Interviewer: Which surface of the target, Mediator complex subunit 9 from Puccinia, does this binder cover?

Designer: It covers a hydrophobic patch on the N-terminal helix, the loop after it, and a later helical stretch that mixes charged and nonpolar side chains. Every structure here, and every gain, loss or tie, is computed rather than measured.

Interviewer: The target sequence is: MQSAADQFLDSLEVPTPDQILIQLNESKEKLRDTESILKVLQEAMETTKQLPEGGDKEVLIKELQSNINRQKLLLERESVKLSVKEEYMKNVMKMGGNVGNSAGSQDE

The starting 94-residue minibinder is: SLDRKLLQLTFILQYLKMQFLDALDMEEKIPSSEIIKKLEKIYKLAKMAQDALNQIAEENKDNMTPEQKKQVAKLRSGLKDLMKSIEETIKKNQ

Co-folded model of the target and the binder:
């Protein structure tokens, strides 16, 4: 009978390098988009702070700060996703080394 | 082979991390009961990956290179951290 570990590993497909490369490029694009949105919000906050004092100003500042905090969180999450995919590609390239060029004991 | 199994577990950890982060992105958009169900599914898979890693490491304990031992330790730490993060998020949504 196949072990529980082997059954689990066989149930999940390993992404191909091409699939991960596509995901990497998508993650980079999403990171740039999130950075752009954050920059726009920060510029809007600076502009809003220059408005005449009034109740509407404080409401806008609070709303903008909430949106800025949201985008910083999304930026952090997307950065982690990108880092994970980059590490995966690094490990794939390390594992694909030439067998004849390295000692066989490394692959045991 | 051990290297292939460790690579598979690395991919599984990557997949589960991305699923967890995607669930966090949905946290404010769907009911708490639904987010908890998604988190419990991810946790179950992370636990299965942890159990698989422990079994594979035990089966190979006398035949691992220092690099392989380092990879096992890294996977253990990553799975532990992910499972803890999921647990904390479930508690927050209850």
């Amino acid at each position: 009978m196949q072990s529980a570990a082997d059954q689990f590993l066989d149930s999940l497909e390993v992404p191909t390098p091409d699939q991960i490369l596509i995901q990497l490029n998508e993650s980079k694009e999403k990171l740039r988009d999130t950075e752009s949105i954050l920059k726009v919000l920060q510029e809007a906050m600076e502009t809003t702070k220059q408005l005449p004092e009034g109740g509407d100003k404080e409401v806008l500042i609070k709303e903008l700060q909430s949106n800025i905090n949201r985008q910083k969180l999304l930026l952090e999450r997307e950065s982690v996703k990108l880092s994970v995919k980059e590490e995966y590609m690094k490990n794939v390239m390390k594992m694909g080394g030439n067998v004849g060029n390295s000692a066989g004991s490394q692959d045991e | 082979s051990l290297d292939r199994k460790l690579l598979q577990l690395t991919f599984i950890l990557q997949y589960l991390k991305m699923q967890f982060l995607d669930a966090l992105d949905m946290e404010e958009k769907i009911p708490s009961s639904e987010i908890i169900k998604k988190l419990e599914k991810i946790y179950k898979l992370a636990k299965m990956a942890q159990d698989a890693l422990n079994q594979i490491a035990e089966e190979n304990k006398d035949n691992m290179t220092p690099e392989q031992k380092k990879q096992v330790a890294k996977l253990r730490s990553g799975l532990k951290d992910l499972m803890k993060s999921i647990e904390e998020t479930i508690k927050k949504n209850q």

Each variant is built on the best design so far, the reference, and compared with it. Binder Leu21, in helix 1, rests against target Val80 and Lys81. Is L21D a gain-of-binding variant?

Designer: No, it is predicted to lose a great deal of binding, and no reliable pose emerges. Burying a charge against those nonpolar surfaces is probably costly.

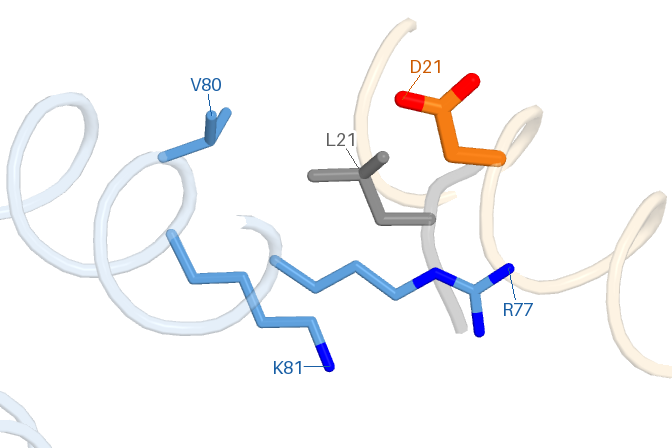
L21D beside target Arg77, Val80 and Lys81, with the old side chain gray, the new one orange and target residues blue. Each close-up shows one of several predicted models, with close polar atoms joined by dashes; the text counts only contacts that most of the models share.

Interviewer: Binder Lys74, in helix 3, has no stable target contact. Tell me what K74Y does to affinity.

Designer: It leaves predicted affinity about the same. The tyrosine only grazes target Glu87, apparently too lightly to matter.

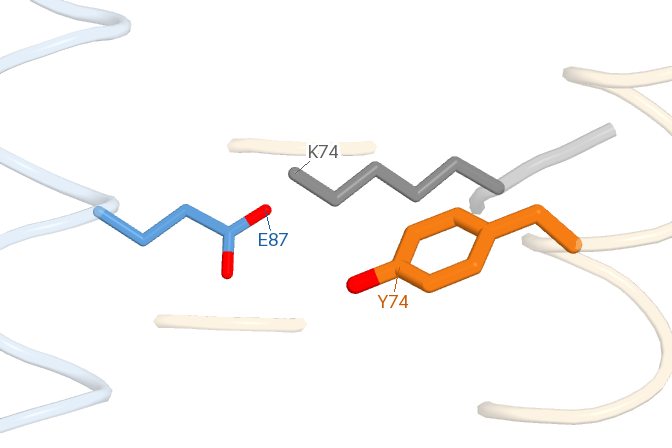
K74Y with target Glu87.

Interviewer: Binder Gln14 lies against target Val84 and Tyr88, binder Lys17 brushes Val84, and binder Met48 meets target Phe8. If I introduce Q14N + K17R + M48I, what happens?

Designer: Predicted binding decreases, and the binder's placement becomes uncertain. The shorter asparagine or branched isoleucine might fit poorly, but their effects cannot be separated from the arginine's.

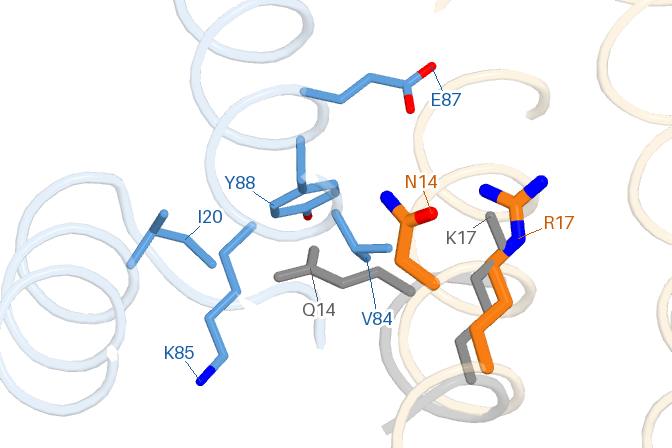
Q14N + K17R with target Ile20, Val84, Lys85, Glu87 and Tyr88.

Interviewer: Binder Glu67, in helix 3, makes no lasting contact. Sort E67H into stronger binder, weaker binder or no change.

Designer: No change is predicted. Histidine does not engage the target either, which probably explains it.

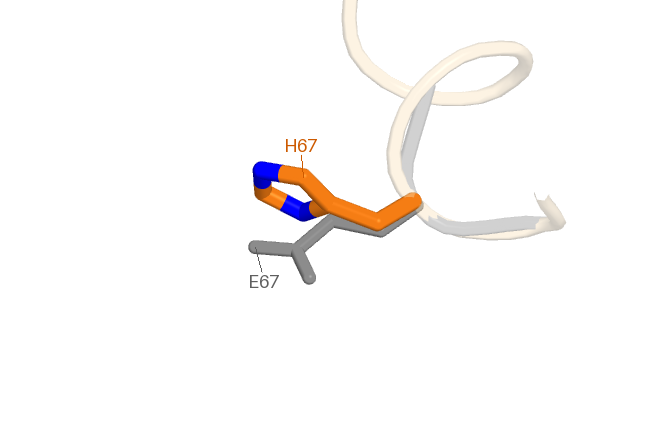
E67H, with the old binder laid onto the new pose and no target residue close enough to draw.

Interviewer: Binder Leu24 leans on target Arg77 and hydrogen-bonds to it through the binder backbone. What's the likely effect of L24Y?

Designer: Likely a loss in predicted binding. There is no dependable pose, so crowding by the larger ring is only a guess.

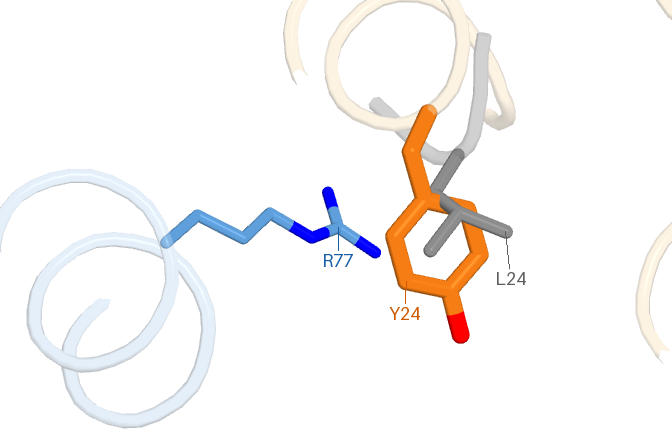
L24Y with target Arg77.

Interviewer: Back to binder Met48, in helix 2 against target Phe8. Does M48Q count as a gain?

Designer: Yes, it gains predicted binding and becomes the reference. Glutamine still meets Phe8, and elsewhere binder Leu7 picks up target Asn91. A flexible chain with a polar tip may suit a partly exposed site, though the local contacts don't explain the gain.

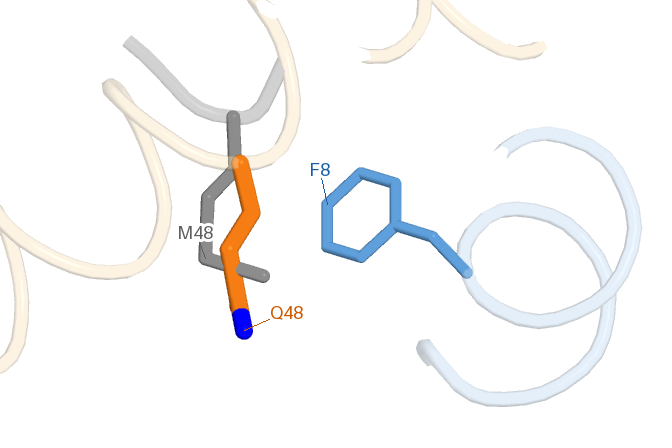
M48Q with target Phe8.

Interviewer: Binder Lys5, early in helix 1, forms a salt bridge with target Asp6 and lies along target Leu9. What does K5Q do to affinity?

Designer: It lowers computed affinity. Glutamine hardly reaches Asp6, suggesting that lysine's charge and long hydrocarbon stem are useful here.

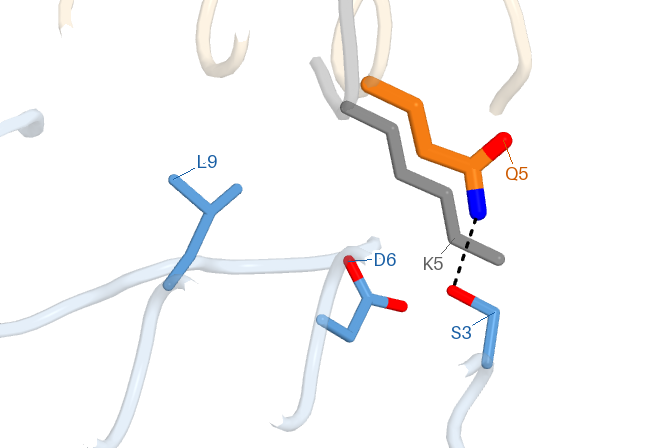
K5Q with target Ser3, Asp6 and Leu9.

Interviewer: Binder Gln14, midway along helix 1, now contacts target Val84, Glu87 and Tyr88. Suppose I introduce Q14H.

Designer: Modelled binding decreases. Histidine keeps those neighbours, but binder Leu7 and Phe11 lose target Asn91, and binder Met18 loses target Ile20. The rigid ring may nudge the helix out of place.

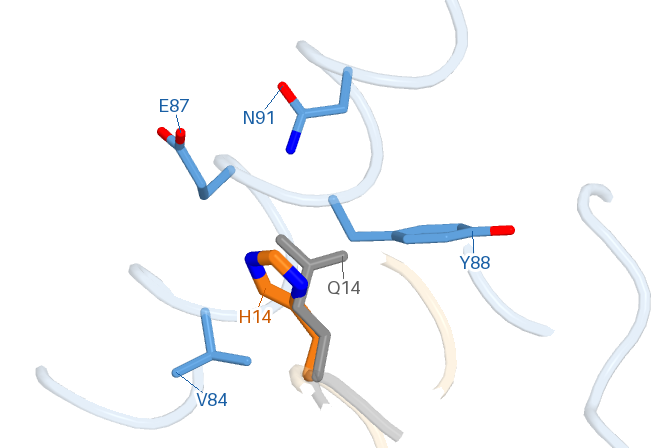
Q14H with target Val84, Glu87, Tyr88 and Asn91.

Interviewer: Binder Ile56, in helix 2, covers target Ala5. Is I56V stronger, weaker or unchanged?

Designer: Weaker, by prediction. Valine scarcely reaches Ala5, and binder Ile12 loses target Phe8. Against something as small as alanine, isoleucine's extra carbon probably fills a gap.

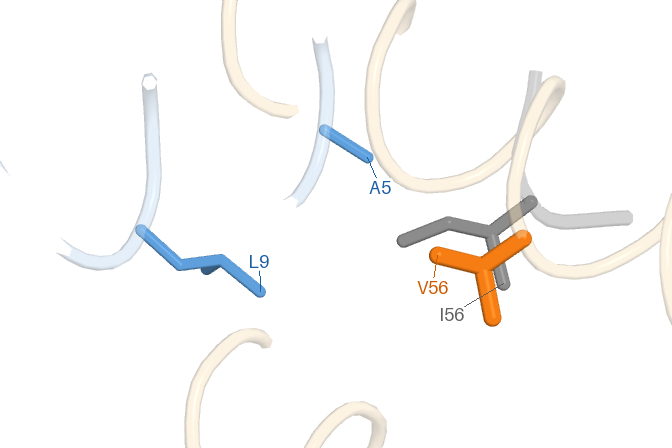
I56V with target Ala5 and Leu9.

Interviewer: With binder Gln14 still against target Val84, Glu87 and Tyr88, what's the likely effect of Q14L?

Designer: A large predicted gain, making this the reference. Leucine keeps the same partners, while binder Met18 gains target Tyr88 and binder Lys74 forms a salt bridge with target Glu87. An aliphatic side chain plausibly fits between the valine and tyrosine better than an amide or imidazole in this setting.

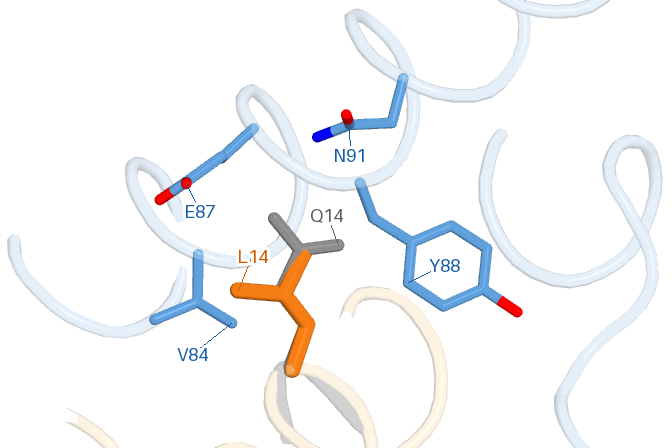
Q14L with target Val84, Glu87, Tyr88 and Asn91.

Interviewer: Binder Leu24 now has just its backbone hydrogen bond to target Arg77. Should L24D be considered a gain?

Designer: No, it is predicted to be neutral, so the reference stays. Aspartate holds no steady contact, and binder Asp25 loses its salt bridge to Arg77. Those links seem dispensable here, so tyrosine's earlier problem may be bulk.

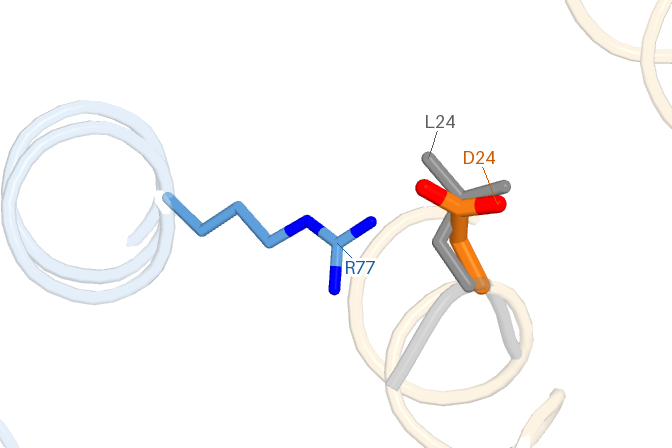
L24D with target Arg77.

Interviewer: Binder Gln8, in helix 1, sits against target Leu9. Tell me what Q8V does to affinity.

Designer: It sharply lowers predicted affinity. Valine still touches Leu9, so the contacts don't account for it. Its short, beta-branched side chain is less favourable in helices, which may contribute.

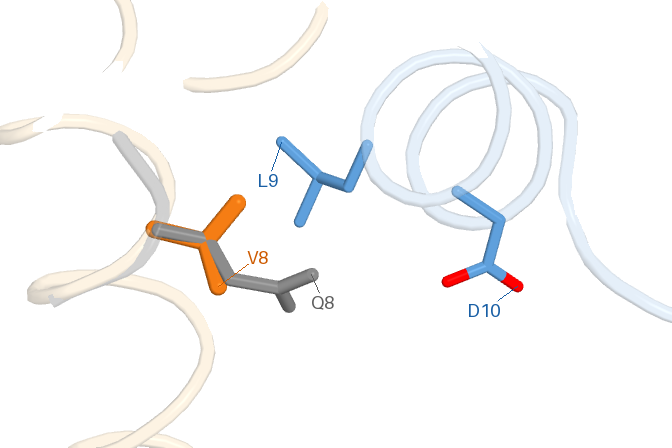
Q8V with target Leu9 and Asp10.

Interviewer: Binder Lys5 contacts target Asp6 and Leu9; binder Met18 touches target Ile20, Val84, Lys85 and Tyr88; binder Asp22 pairs with target Lys81. What happens with K5E + M18V + D22V?

Designer: Predicted binding falls steeply, leaving no trustworthy pose. Repulsion from Asp6, reduced packing and a lost salt bridge to Lys81 could all contribute.

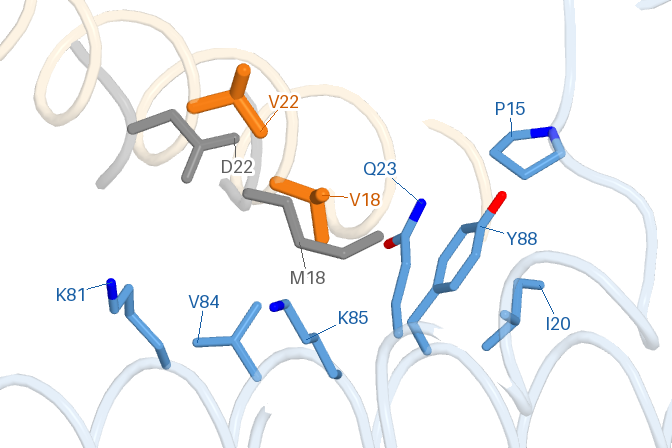
M18V + D22V with target residues including Ile20, Lys81, Val84, Lys85 and Tyr88.

Interviewer: Binder Gln8 touches target Leu9; binder Phe11 meets target Val14, Tyr88, Asn91 and Val92; binder Leu14 meets target Val84, Glu87 and Tyr88. Where does Q8R + F11I + L14Q belong: stronger, weaker or no change?

Designer: It is a stronger predicted binder and becomes the reference. Arg8 hydrogen-bonds to the backbone of target Leu9 and Leu12 and lies against target Leu9 and Met95. Ile11 nestles among target Tyr88, Asn91, Val92 and Met95. Gln14 touches Glu87 and Tyr88 and hydrogen-bonds to Asn91.

Binder Arg4, Leu7 and Ile12 also gain target Met95, Lys94 and Leu9 respectively, while binder Lys17 loses Val84 and binder Lys74 loses Glu87. Arginine's reach may help span both target segments, but no mutation can take sole credit, and giving up leucine need not be helpful in itself.

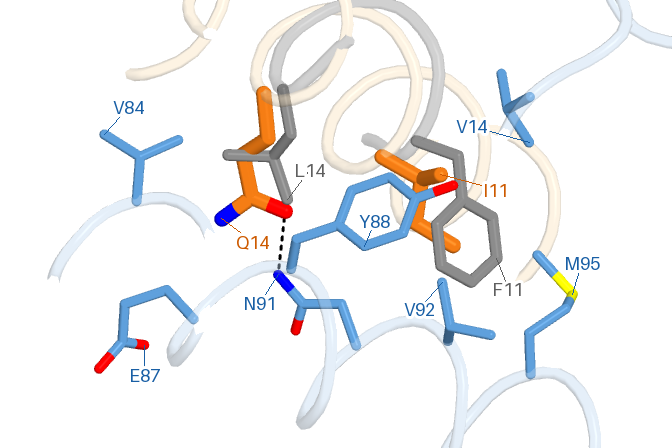
F11I + L14Q with target residues including Val84, Glu87, Tyr88, Asn91, Val92 and Met95.

Interviewer: Binder Tyr15 rests on the target loop at Val14 and Pro15. What's the likely effect of Y15H?

Designer: Likely no real change in computed binding, so tyrosine stays. Histidine keeps both contacts, and binder Ile11 gains target Val14. Either ring seems able to cover the loop.

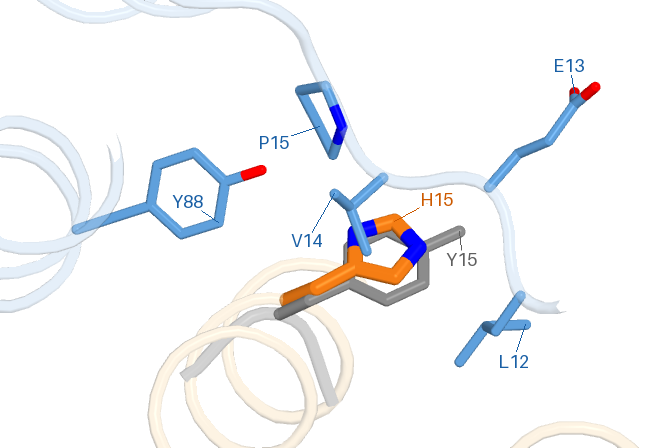
Y15H with target Leu12, Glu13, Val14, Pro15 and Tyr88.

Interviewer: Binder Leu7 touches target Asn91, Lys94 and Met95; binder Arg8 holds target Leu9, Leu12 and Met95; binder Asp25 pairs with target Arg77 and Lys81, near the like-charged Glu78. Is L7E + R8V + D25Q a gain?

Designer: No, it loses predicted binding. Glu7 keeps only Met95. Val8 touches target Leu9, Met95 and Val99 but lacks the backbone hydrogen bonds, and Gln25 trades the salt bridges for a hydrogen bond to Lys81. The result echoes Q8V, though any of these mutations could contribute.

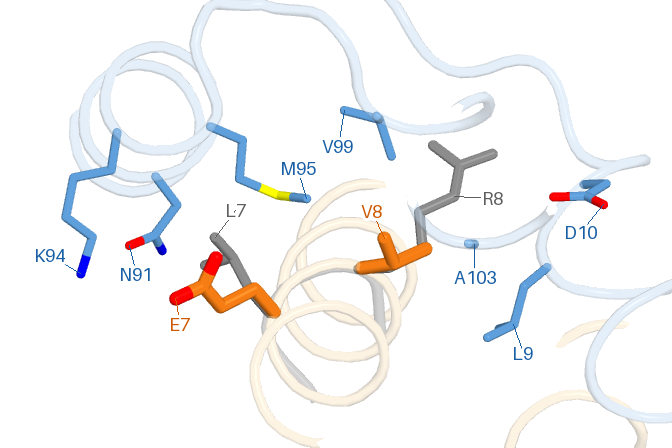
L7E + R8V with target residues including Leu9, Asn91, Lys94, Met95 and Val99.

Interviewer: Binder Glu28, late in helix 1, forms a salt bridge with target Arg70. What does E28G do to affinity?

Designer: It leaves expected affinity essentially unchanged, and the reference stands. Glycine loses the contact, but a salt bridge at the rim, competing with water, may be worth little.

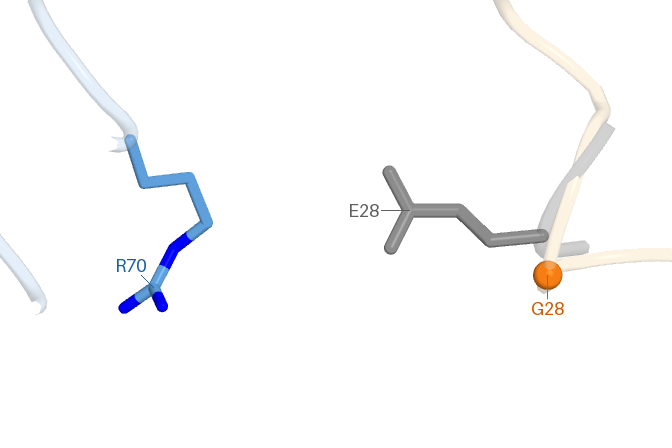
E28G with target Arg70.

Interviewer: Which design is best overall?

Designer: The one carrying Q8R + F11I + M48Q relative to the start, with position 14 back at glutamine. It is predicted to bind far better than the start, with a confidently modelled interface.

Its sequence is: SLDRKLLRLTIILQYLKMQFLDALDMEEKIPSSEIIKKLEKIYKLAKQAQDALNQIAEENKDNMTPEQKKQVAKLRSGLKDLMKSIEETIKKNQ

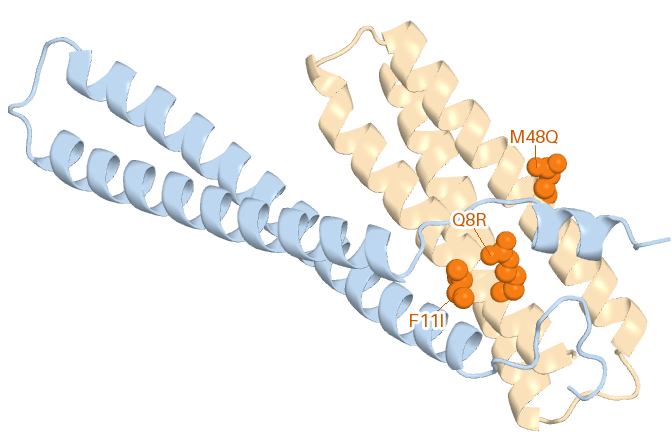
The final complex, with the target pale blue, the binder pale orange and side chains that differ from the start as orange spheres.

Interviewer: What does this target want from a binder?

Designer: The predictions favor an interface carried by helix 1 and supported by helix 2. Near the target's N-terminus, they favor a positive binder residue 5 opposite Asp6, glutamine at 48 against Phe8, and isoleucine's reach at 56 over Ala5. Arg8, Ile11 and Gln14 work as a set on the binder, combining hydrogen bonds with packing from target Tyr88 to Met95, although leucine is much preferred at 14 alongside Gln8 and Phe11. Farther along, they favor nonpolar Leu21 beside target Lys81, and less certainly binder Met18 and Asp22.

They disfavor aspartate at binder position 21, valine at 8, histidine at 14 and tyrosine at 24. Positions 15, 28, 67 and 74 appear tolerant of the substitutions tried.